# Nanobody design against an Actinomadura RelE/ParE family toxin

The target was a type II toxin-antitoxin system RelE/ParE family toxin from Actinomadura.

Target sequence: MSFHIEWERLAAQAYDMLDADAQAAIARAVVRLARQGIPDDAEPGEDGRWTLRTGAHIIVFTESDLDLYLIAIEPA

Starting nanobody, numbered sequentially along the chain: QVQLQESGGGLVQPGGSLRLSCAASGSTDGIFISGWYRQPPGKQREWVATITDDGTIRYADSVKGRFAISRDNAKNTVYLQMNDLKPEDTAVYYCNAITDEEVSWGQGTQVTVSS

Predicted structure:
């Protein structure tokens, strides 16, 4: 069963500003999230948030059932 | 492994149209995201459009309303229809394919928009 990925506006805007190699790396990490859910190397945070390091960036996301909401992409 | 080959580039006048193709071979069943990127002369490669396996499509603001990405799964081919082309669209266009294991890139096809 796959997870549904929803890109919130801030995350989508941050993604659009990345260079192509960073974009591809983030996109691959998102595919892993969609197929496998929250990976063992994701870090829990406050307010139900998770962070996942992908190269020089961090994906901030939340989950509800089989939905993952990408909130932000930040420098690591 | 996935191999990608772009085609359809060329020289076109401003306002013209081109259709790029990205043919995928190899382990194509594992592709979850396909995308188009471009590298203008003297600049970094930049994102243009993506299509996911669930059919979700996104575009860079600079091409919205002029470019259309589509996919033919029977042919393992992703297309980029480019309309109302402008000189600033001049670039080498690359497609990529993203699986959970790797990112694969094509070799690129040149698009030149000039009078």
């Amino acid at each position: 069963m796959s997870f549904h990925i929803e890109w919130e506006r801030l995350a989508a805007q941050a993604y659009d500003m990345l260079d192509a190699d960073a974009q591809a790396a983030i996109a691959r990490a998102v595919v892993r999230l969609a197929r496998q859910g929250i990976p063992d190397d994701a870090e829990p945070g406050e307010d139900g948030r998770w962070t996942l390091r992908t190269g020089a960036h961090i994906i901030v996301f939340t989950e509800s059932d089989l939905d993952l909401y990408l909130i932000a992409i930040e420098p690591a | 492994q996935v191999q990608l080959q772009e085609s359809g580039g060329g020289l076109v006048q401003p306002g013209g149209s081109l259709r790029l193709s990205c043919a995928a071979s190899g382990s194509t069943d594992g592709i979850f995201i396909s995308g188009w990127y471009r590298q203008p002369p003297g600049k970094q490669r930049e994102w243009v459009a993506t299509i996911t396996d669930d059919g979700t499509i996104r575009y860079a603001d600079s091409v919205k309303g002029r470019f259309a990405i589509s996919r033919d799964n029977a042919k393992n081919t992703v297309y980029l229809q480019m309309n109302d082309l402008k000189p600033e669209d001049t670039a080498v266009y690359y497609c990529n394919a993203i699986t959970d294991e790797e990112v694969s890139w094509g070799q690129g096809t040149q698009v030149t928009v000039s009078s």

All structures and effects on binding described here were computed, not measured in experiments.

## The CDR2 tip and the CDR3 region

The first trial made D53L in the binder's CDR2, where Asp53 had no steady contact with the target. Predicted binding was stronger than for the starting design, and the variant became the running best. Leu53 made no steady contact either, so the contacts did not explain the gain.

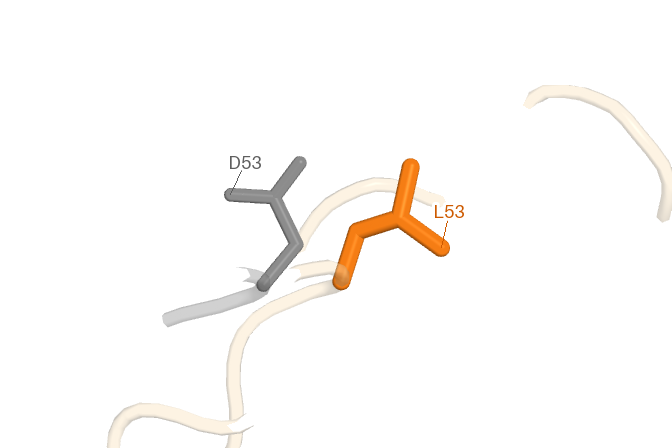
The D53L site, with no target residue near enough to draw; close-ups show the old side chain in gray, the new one in orange and target residues in blue. Dashes in these pictures mark polar contacts in a single prediction; the text counts only contacts that most of the models share.

Trial 2 tested E101N in CDR3, replacing a glutamate that only grazed the target's Arg28. The mutation was predicted to be severely damaging and was dropped. The complex could no longer be modelled with confidence. Despite the slight contact, the negative charge may have mattered near this arginine-rich stretch of target helix.

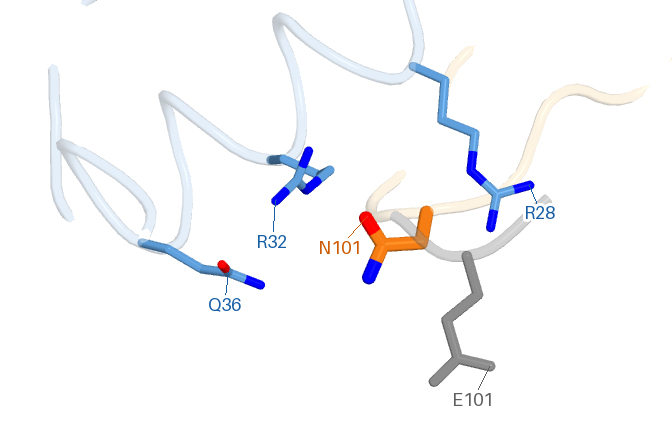
E101N, shown with target Arg28, Arg32 and Gln36.

Trial 3 combined F32L, N96K and E101K. Phe32 in CDR1 had rested against target Val31 and Arg35, while Asn96 and Glu101 in CDR3 had brushed Ala24 and Arg28, respectively. The variant scored far below the running best, and no reliable pose emerged. Two new lysines facing a positively charged surface were a plausible cause, but no single mutation could be blamed.

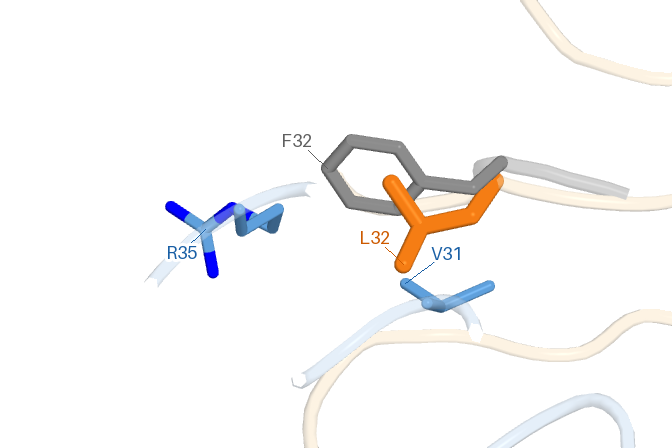
F32L near target Val31 and Arg35, with the variant laid onto the earlier design's pose.

In trial 4, E102L replaced another CDR3 glutamate at the fringe of target Arg28. The modelled interaction got weaker, so Glu102 stayed. Leu102 kept the same marginal contact, suggesting that the cost lay in lost charge attraction rather than packing.

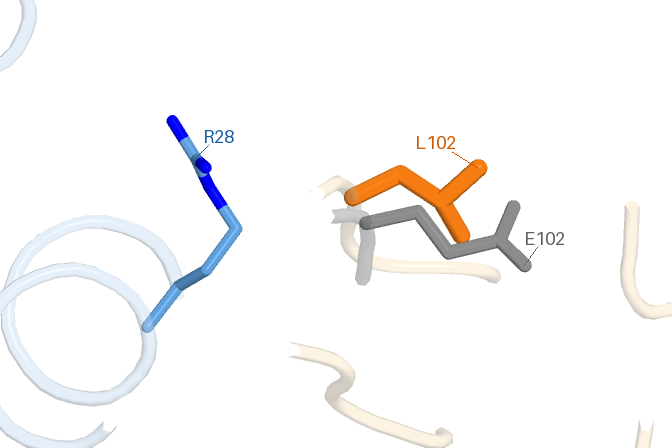
E102L beside target Arg28.

## CDR contacts with target Trp7 and the arginine-rich helix

Trial 5 brought together T52F, I98V and D100E. Thr52 in CDR2 had no consistent partner. In CDR3, Ile98 had packed against target Ala27 and Arg28, and Asp100 had lain against Arg32 and Arg35, with a salt bridge to Arg35 and a backbone hydrogen bond to Arg28. Predicted binding was much stronger, and all three mutations entered the running best.

The pose shifted. Phe52 settled against target Trp7 and Tyr15, and Val98 kept the isoleucine's partners. Glu100 retained the packing and salt bridge, and hydrogen-bonded to Gln36 in place of the backbone bond to Arg28. Elsewhere, binder Asp29 gained a salt bridge to Arg35, and Ile33 gained packing on Ala27 and Val30. Binder Phe32 left Val31 and Arg35, and framework Arg45 left Ala20. The new aromatic packing and glutamate's longer reach could both have helped, but this trial could not separate them.

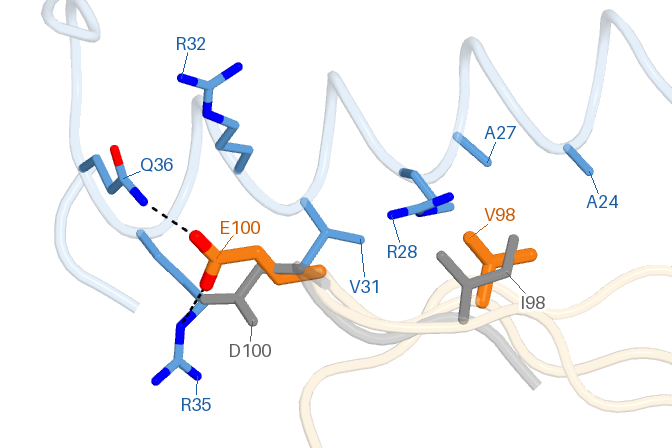
D100E and I98V among target Ala24, Ala27, Arg28, Val31, Arg32, Arg35 and Gln36.

F32Y, F52Y and V98I made up trial 6. Phe32 by then had no steady contact, Phe52 lay against target Trp7 and Tyr15, and Val98 against Ala27 and Arg28. This variant was expected to be a much weaker binder and was set aside. Tyr32 packed against Val31 and Arg35 and hydrogen-bonded to the latter, and Ile98 kept the valine's partners, but Tyr52 lost its hold on the target. Binder Arg45 returned to Ala20, while the Asp29 salt bridge, Ile33's contact with Val30 and framework Tyr37's hydrogen bond to target Gln23 disappeared. The pattern suggested a drift toward the earlier interface, though the responsible mutation was not isolated.

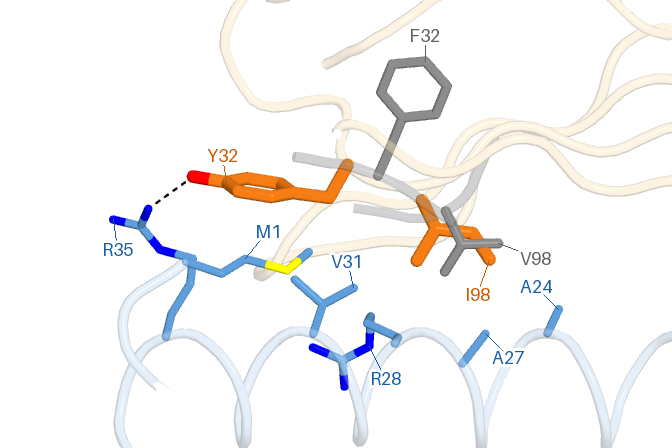
V98I and F32Y with target Met1, Ala24, Ala27, Arg28, Val31 and Arg35.

Trial 7 shortened Glu101, still only skimming target Arg28, with E101D. The mutation was predicted to be tolerated, without a clear gain, and the running best kept glutamate. Asp101 made a backbone hydrogen bond to Arg28, and binder Glu100 added packing on Val31. Set beside the asparagine result, this suggested that charge mattered more than length at position 101.

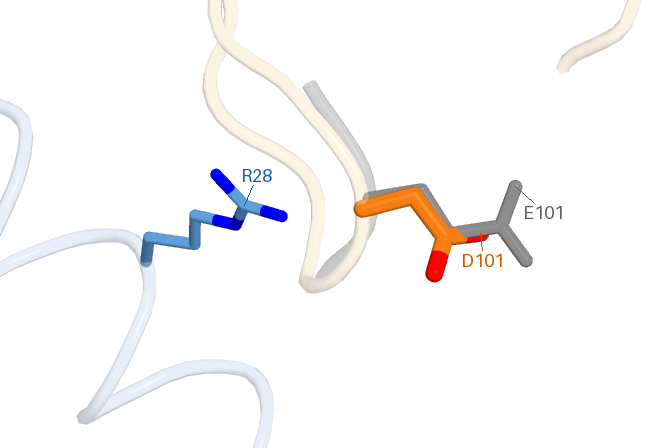
E101D next to target Arg28.

## CDR2 and the target surface around Tyr15 and Asp16

Trial 8 introduced F52R where the phenyl ring met target Trp7 and Tyr15. Predicted binding was far weaker, and the model gave no dependable pose. Arginine can stack on aromatic rings, but a flexible, charged side chain was probably a poor substitute for a compact hydrophobic one here.

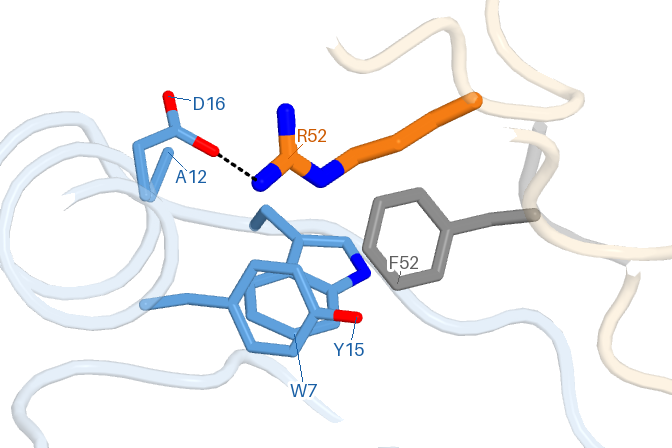
F52R with target Trp7, Ala12, Tyr15 and Asp16.

The mutation in trial 9 was R58Y. Arg58 in CDR2 had leaned on target Ala12 and formed a salt bridge with Asp16. The variant scored well below the running best, by a wide margin, and could not be placed confidently. Tyrosine had no positive charge to offer Asp16, which likely accounted for the loss.

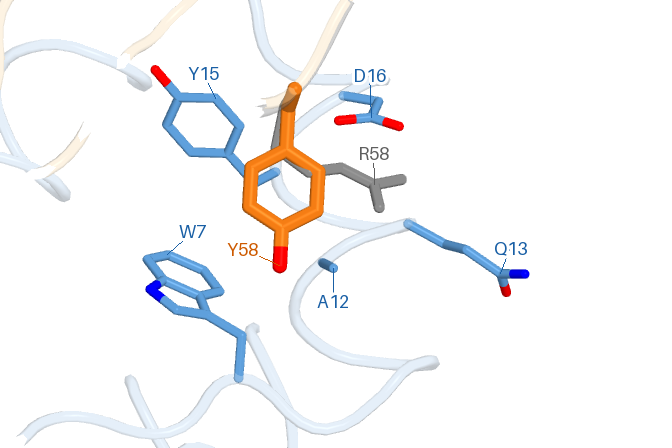
R58Y near target Trp7, Ala12, Gln13, Tyr15 and Asp16, with the variant laid onto the earlier design's pose.

Trial 10 applied I33K, D54N and R58K. Ile33 in CDR1 had nestled against target Ala27, Val30 and Val31, Asp54 in CDR2 had just reached His4 and Ile5, and Arg58 had engaged Ala12 and Asp16. Together the mutations were predicted to be highly damaging, leaving the pose uncertain. Lys33 would have put a charge on a nonpolar patch, and Lys58 would have kept the charge without arginine's hydrogen-bonding geometry. Whether lysine alone could serve at 58 remained unknown.

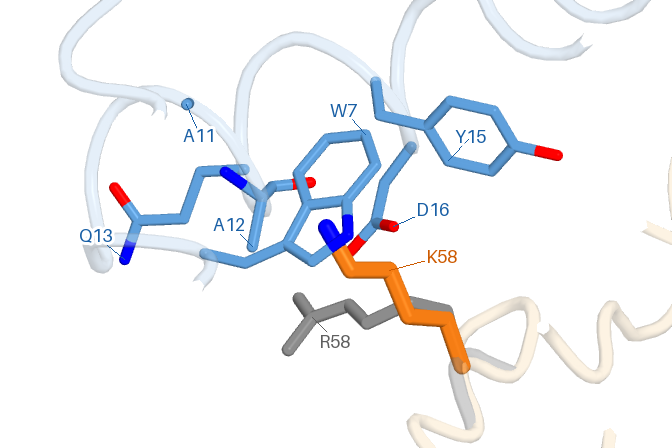
R58K near target Trp7, Ala11, Ala12, Gln13, Tyr15 and Asp16, with the variant laid onto the earlier design's pose.

## The target helix from Ala24 to Val31

In trial 11, V103M lengthened a CDR3 side chain that sat against target Ala24. The modelled interaction got much weaker, and valine was retained. Met103 still touched Ala24, and binder Arg58 even added packing on Tyr15, so the contacts offered no explanation. The β-branched valine may have supported the loop's shape better.

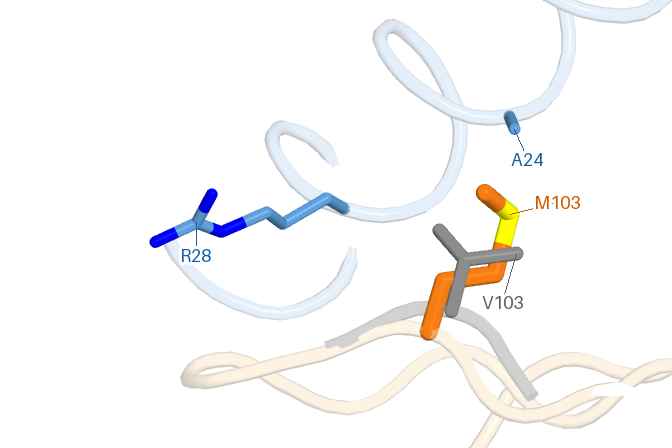
V103M with target Ala24 and Arg28.

Trial 12 exchanged Ile33, in contact with target Ala27, Val30 and Val31, for its isomer through I33L. The result was expected to be a far weaker binder and was not kept. No trustworthy pose was found. Since size and hydrophobicity hardly changed, the site appeared to depend on where the side chain branched.

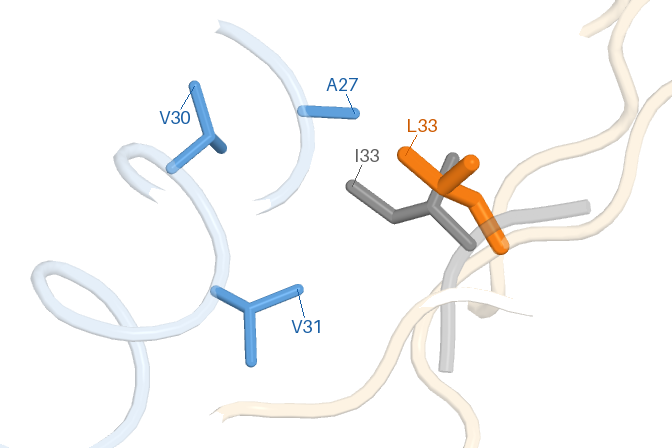
I33L facing target Ala27, Val30 and Val31.

## CDR2 around target Trp7 and Tyr15

Trial 13 joined T50V, F52W and T99S. Thr50 in CDR2 had packed against target Tyr15 and hydrogen-bonded to it, Phe52 had contacted Trp7 and Tyr15, and Thr99 in CDR3 had lightly touched Arg28 and Val31. The combination scored far below the running best. Val50, lacking a hydroxyl, only grazed Tyr15, Trp52 lay against Val30 instead of the aromatic pair, and Ser99 stayed peripheral. Binder Arg45 regained Ala20, but Asp29 lost Arg35, Ile33 lost Val30 and framework Trp47 lost Tyr15. A loosened grip around Tyr15 was the likely problem, though each mutation's share was unclear.

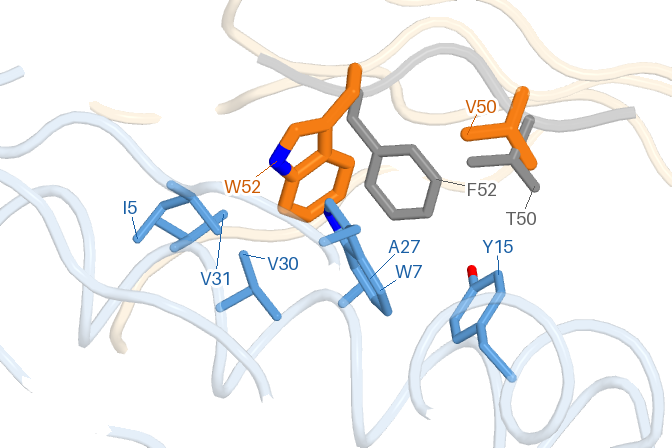
F52W and T50V with target Ile5, Trp7, Tyr15, Ala27, Val30 and Val31.

With F52T, trial 14 restored the starting residue in place of the ring on target Trp7 and Tyr15. Predicted binding was much weaker, so Phe52 remained. Thr52 found no steady partner, and the pose shifted. Binder Phe32 went back to Val31 and Arg35, and Arg45 to Ala20, while the Asp29–Arg35, Ile33–Val30 and Tyr37–Gln23 contacts were lost. This single reversion implied that Phe52 was needed to hold the pose reached in trial 5.

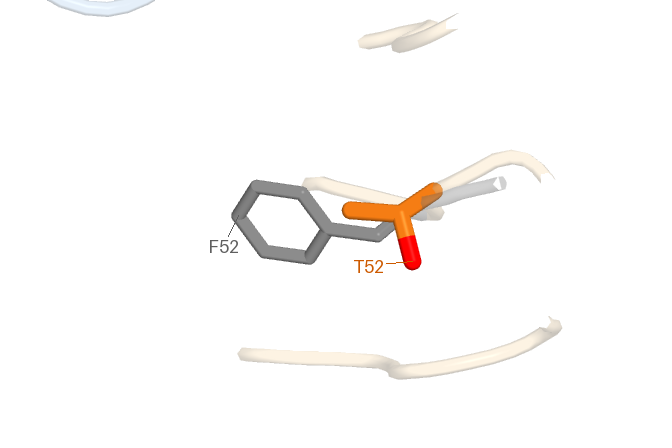
F52T, with the old binder laid onto the new pose and no target residue near enough to draw.

Trial 15 made T56F at a CDR2 position without steady target contact. The mutation was predicted to be advantageous and was carried into the running best. Phe56 reached target Trp7, probably extending the aromatic packing that Phe52 had begun.

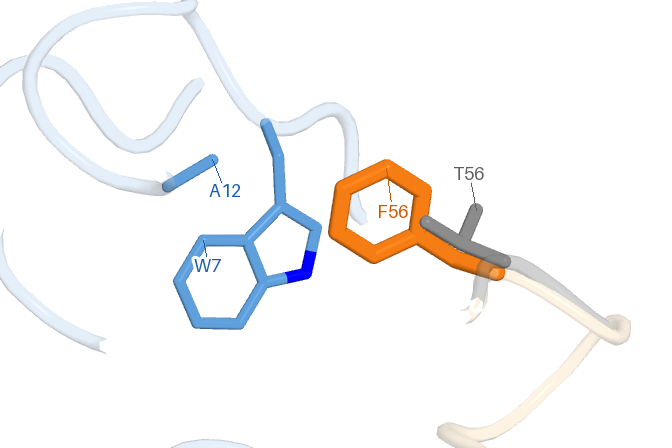
T56F with target Trp7 and Ala12.

Trial 16 tested R58F, replacing the arginine that touched target Ala12 and paired with Asp16. The modelled interaction became far weaker, with no convincing pose, and the mutation was discarded. As with tyrosine, a ring apparently could not make up for the salt bridge, even this close to the target's aromatic residues.

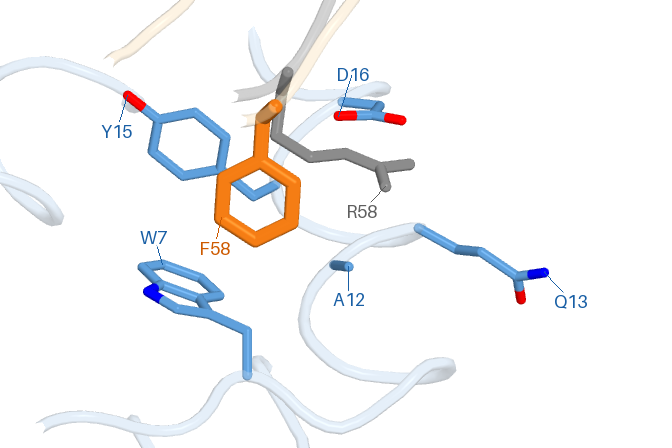
R58F with target Trp7, Ala12, Gln13, Tyr15 and Asp16.

Trial 17 made F52W on its own, enlarging the ring that lay against target Trp7 and Tyr15. It was predicted to be strongly damaging and was not adopted. Trp52 touched Trp7 and Val30 but no longer Tyr15. Binder Thr50 lost its hydrogen bond to Tyr15, Asp29 its salt bridge and Ile33 its contact with Val30, while Phe32 returned to Val31 and Arg35. The indole seemed too bulky to sit as the phenyl ring had.

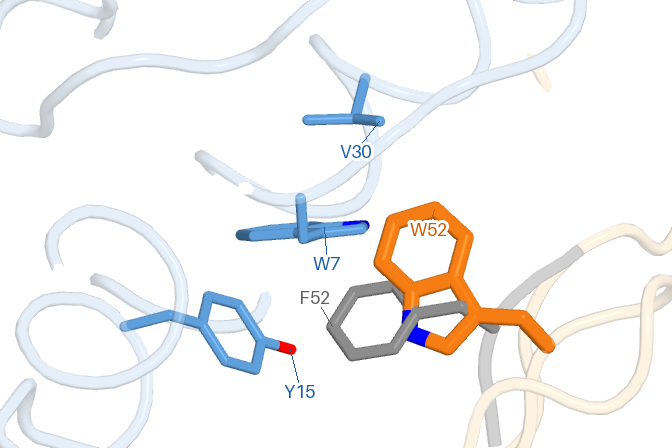
F52W with target Trp7, Tyr15 and Val30.

## The whole interface

The best design overall came from trial 15 and carried T52F, D53L, T56F, I98V and D100E. Its predicted binding was far stronger than that of the starting nanobody, and its interface was modelled with confidence.

Final sequence: QVQLQESGGGLVQPGGSLRLSCAASGSTDGIFISGWYRQPPGKQREWVATIFLDGFIRYADSVKGRFAISRDNAKNTVYLQMNDLKPEDTAVYYCNAVTEEEVSWGQGTQVTVSS

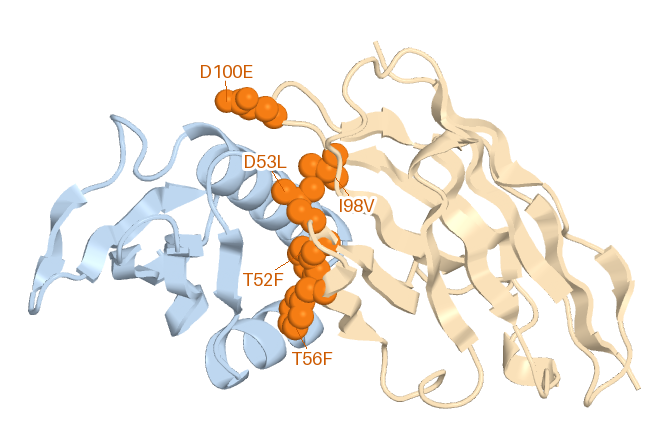
The final complex, with the target in pale blue, the binder in pale orange and side chains that differ from the start as orange spheres.

Around target Trp7 and Tyr15, the predictions favored phenylalanine at binder position 52, with a second at 56 against Trp7. Thr50 hydrogen-bonded to Tyr15, although it was never changed alone. Position 58 favored arginine paired with Asp16. Nearby, Leu53 ended up against target Met1 and Val31, and Asp54 hydrogen-bonded to His4.

Along the target helix, the predictions favored β-branched hydrophobic residues: Ile33 against Ala27, Val30 and Val31, and Val103 against Ala24. Val98 covered Ala27 and Arg28, but its individual benefit was not established. Framework Tyr37 and Trp47, both untested, contacted Gln23 and its surroundings.

Near target Arg28, Arg32 and Arg35, the predictions favored acidic side chains. Binder Asp29 and Glu100 formed salt bridges with Arg35, position 101 accepted glutamate or aspartate, and Glu102 was preferred to leucine.

The modelled results argued against removing the charge at 101 or 102, putting aromatic residues at 58, and using threonine, arginine or tryptophan at 52. They also disfavored seemingly mild hydrophobic swaps, namely leucine at 33 and methionine at 103.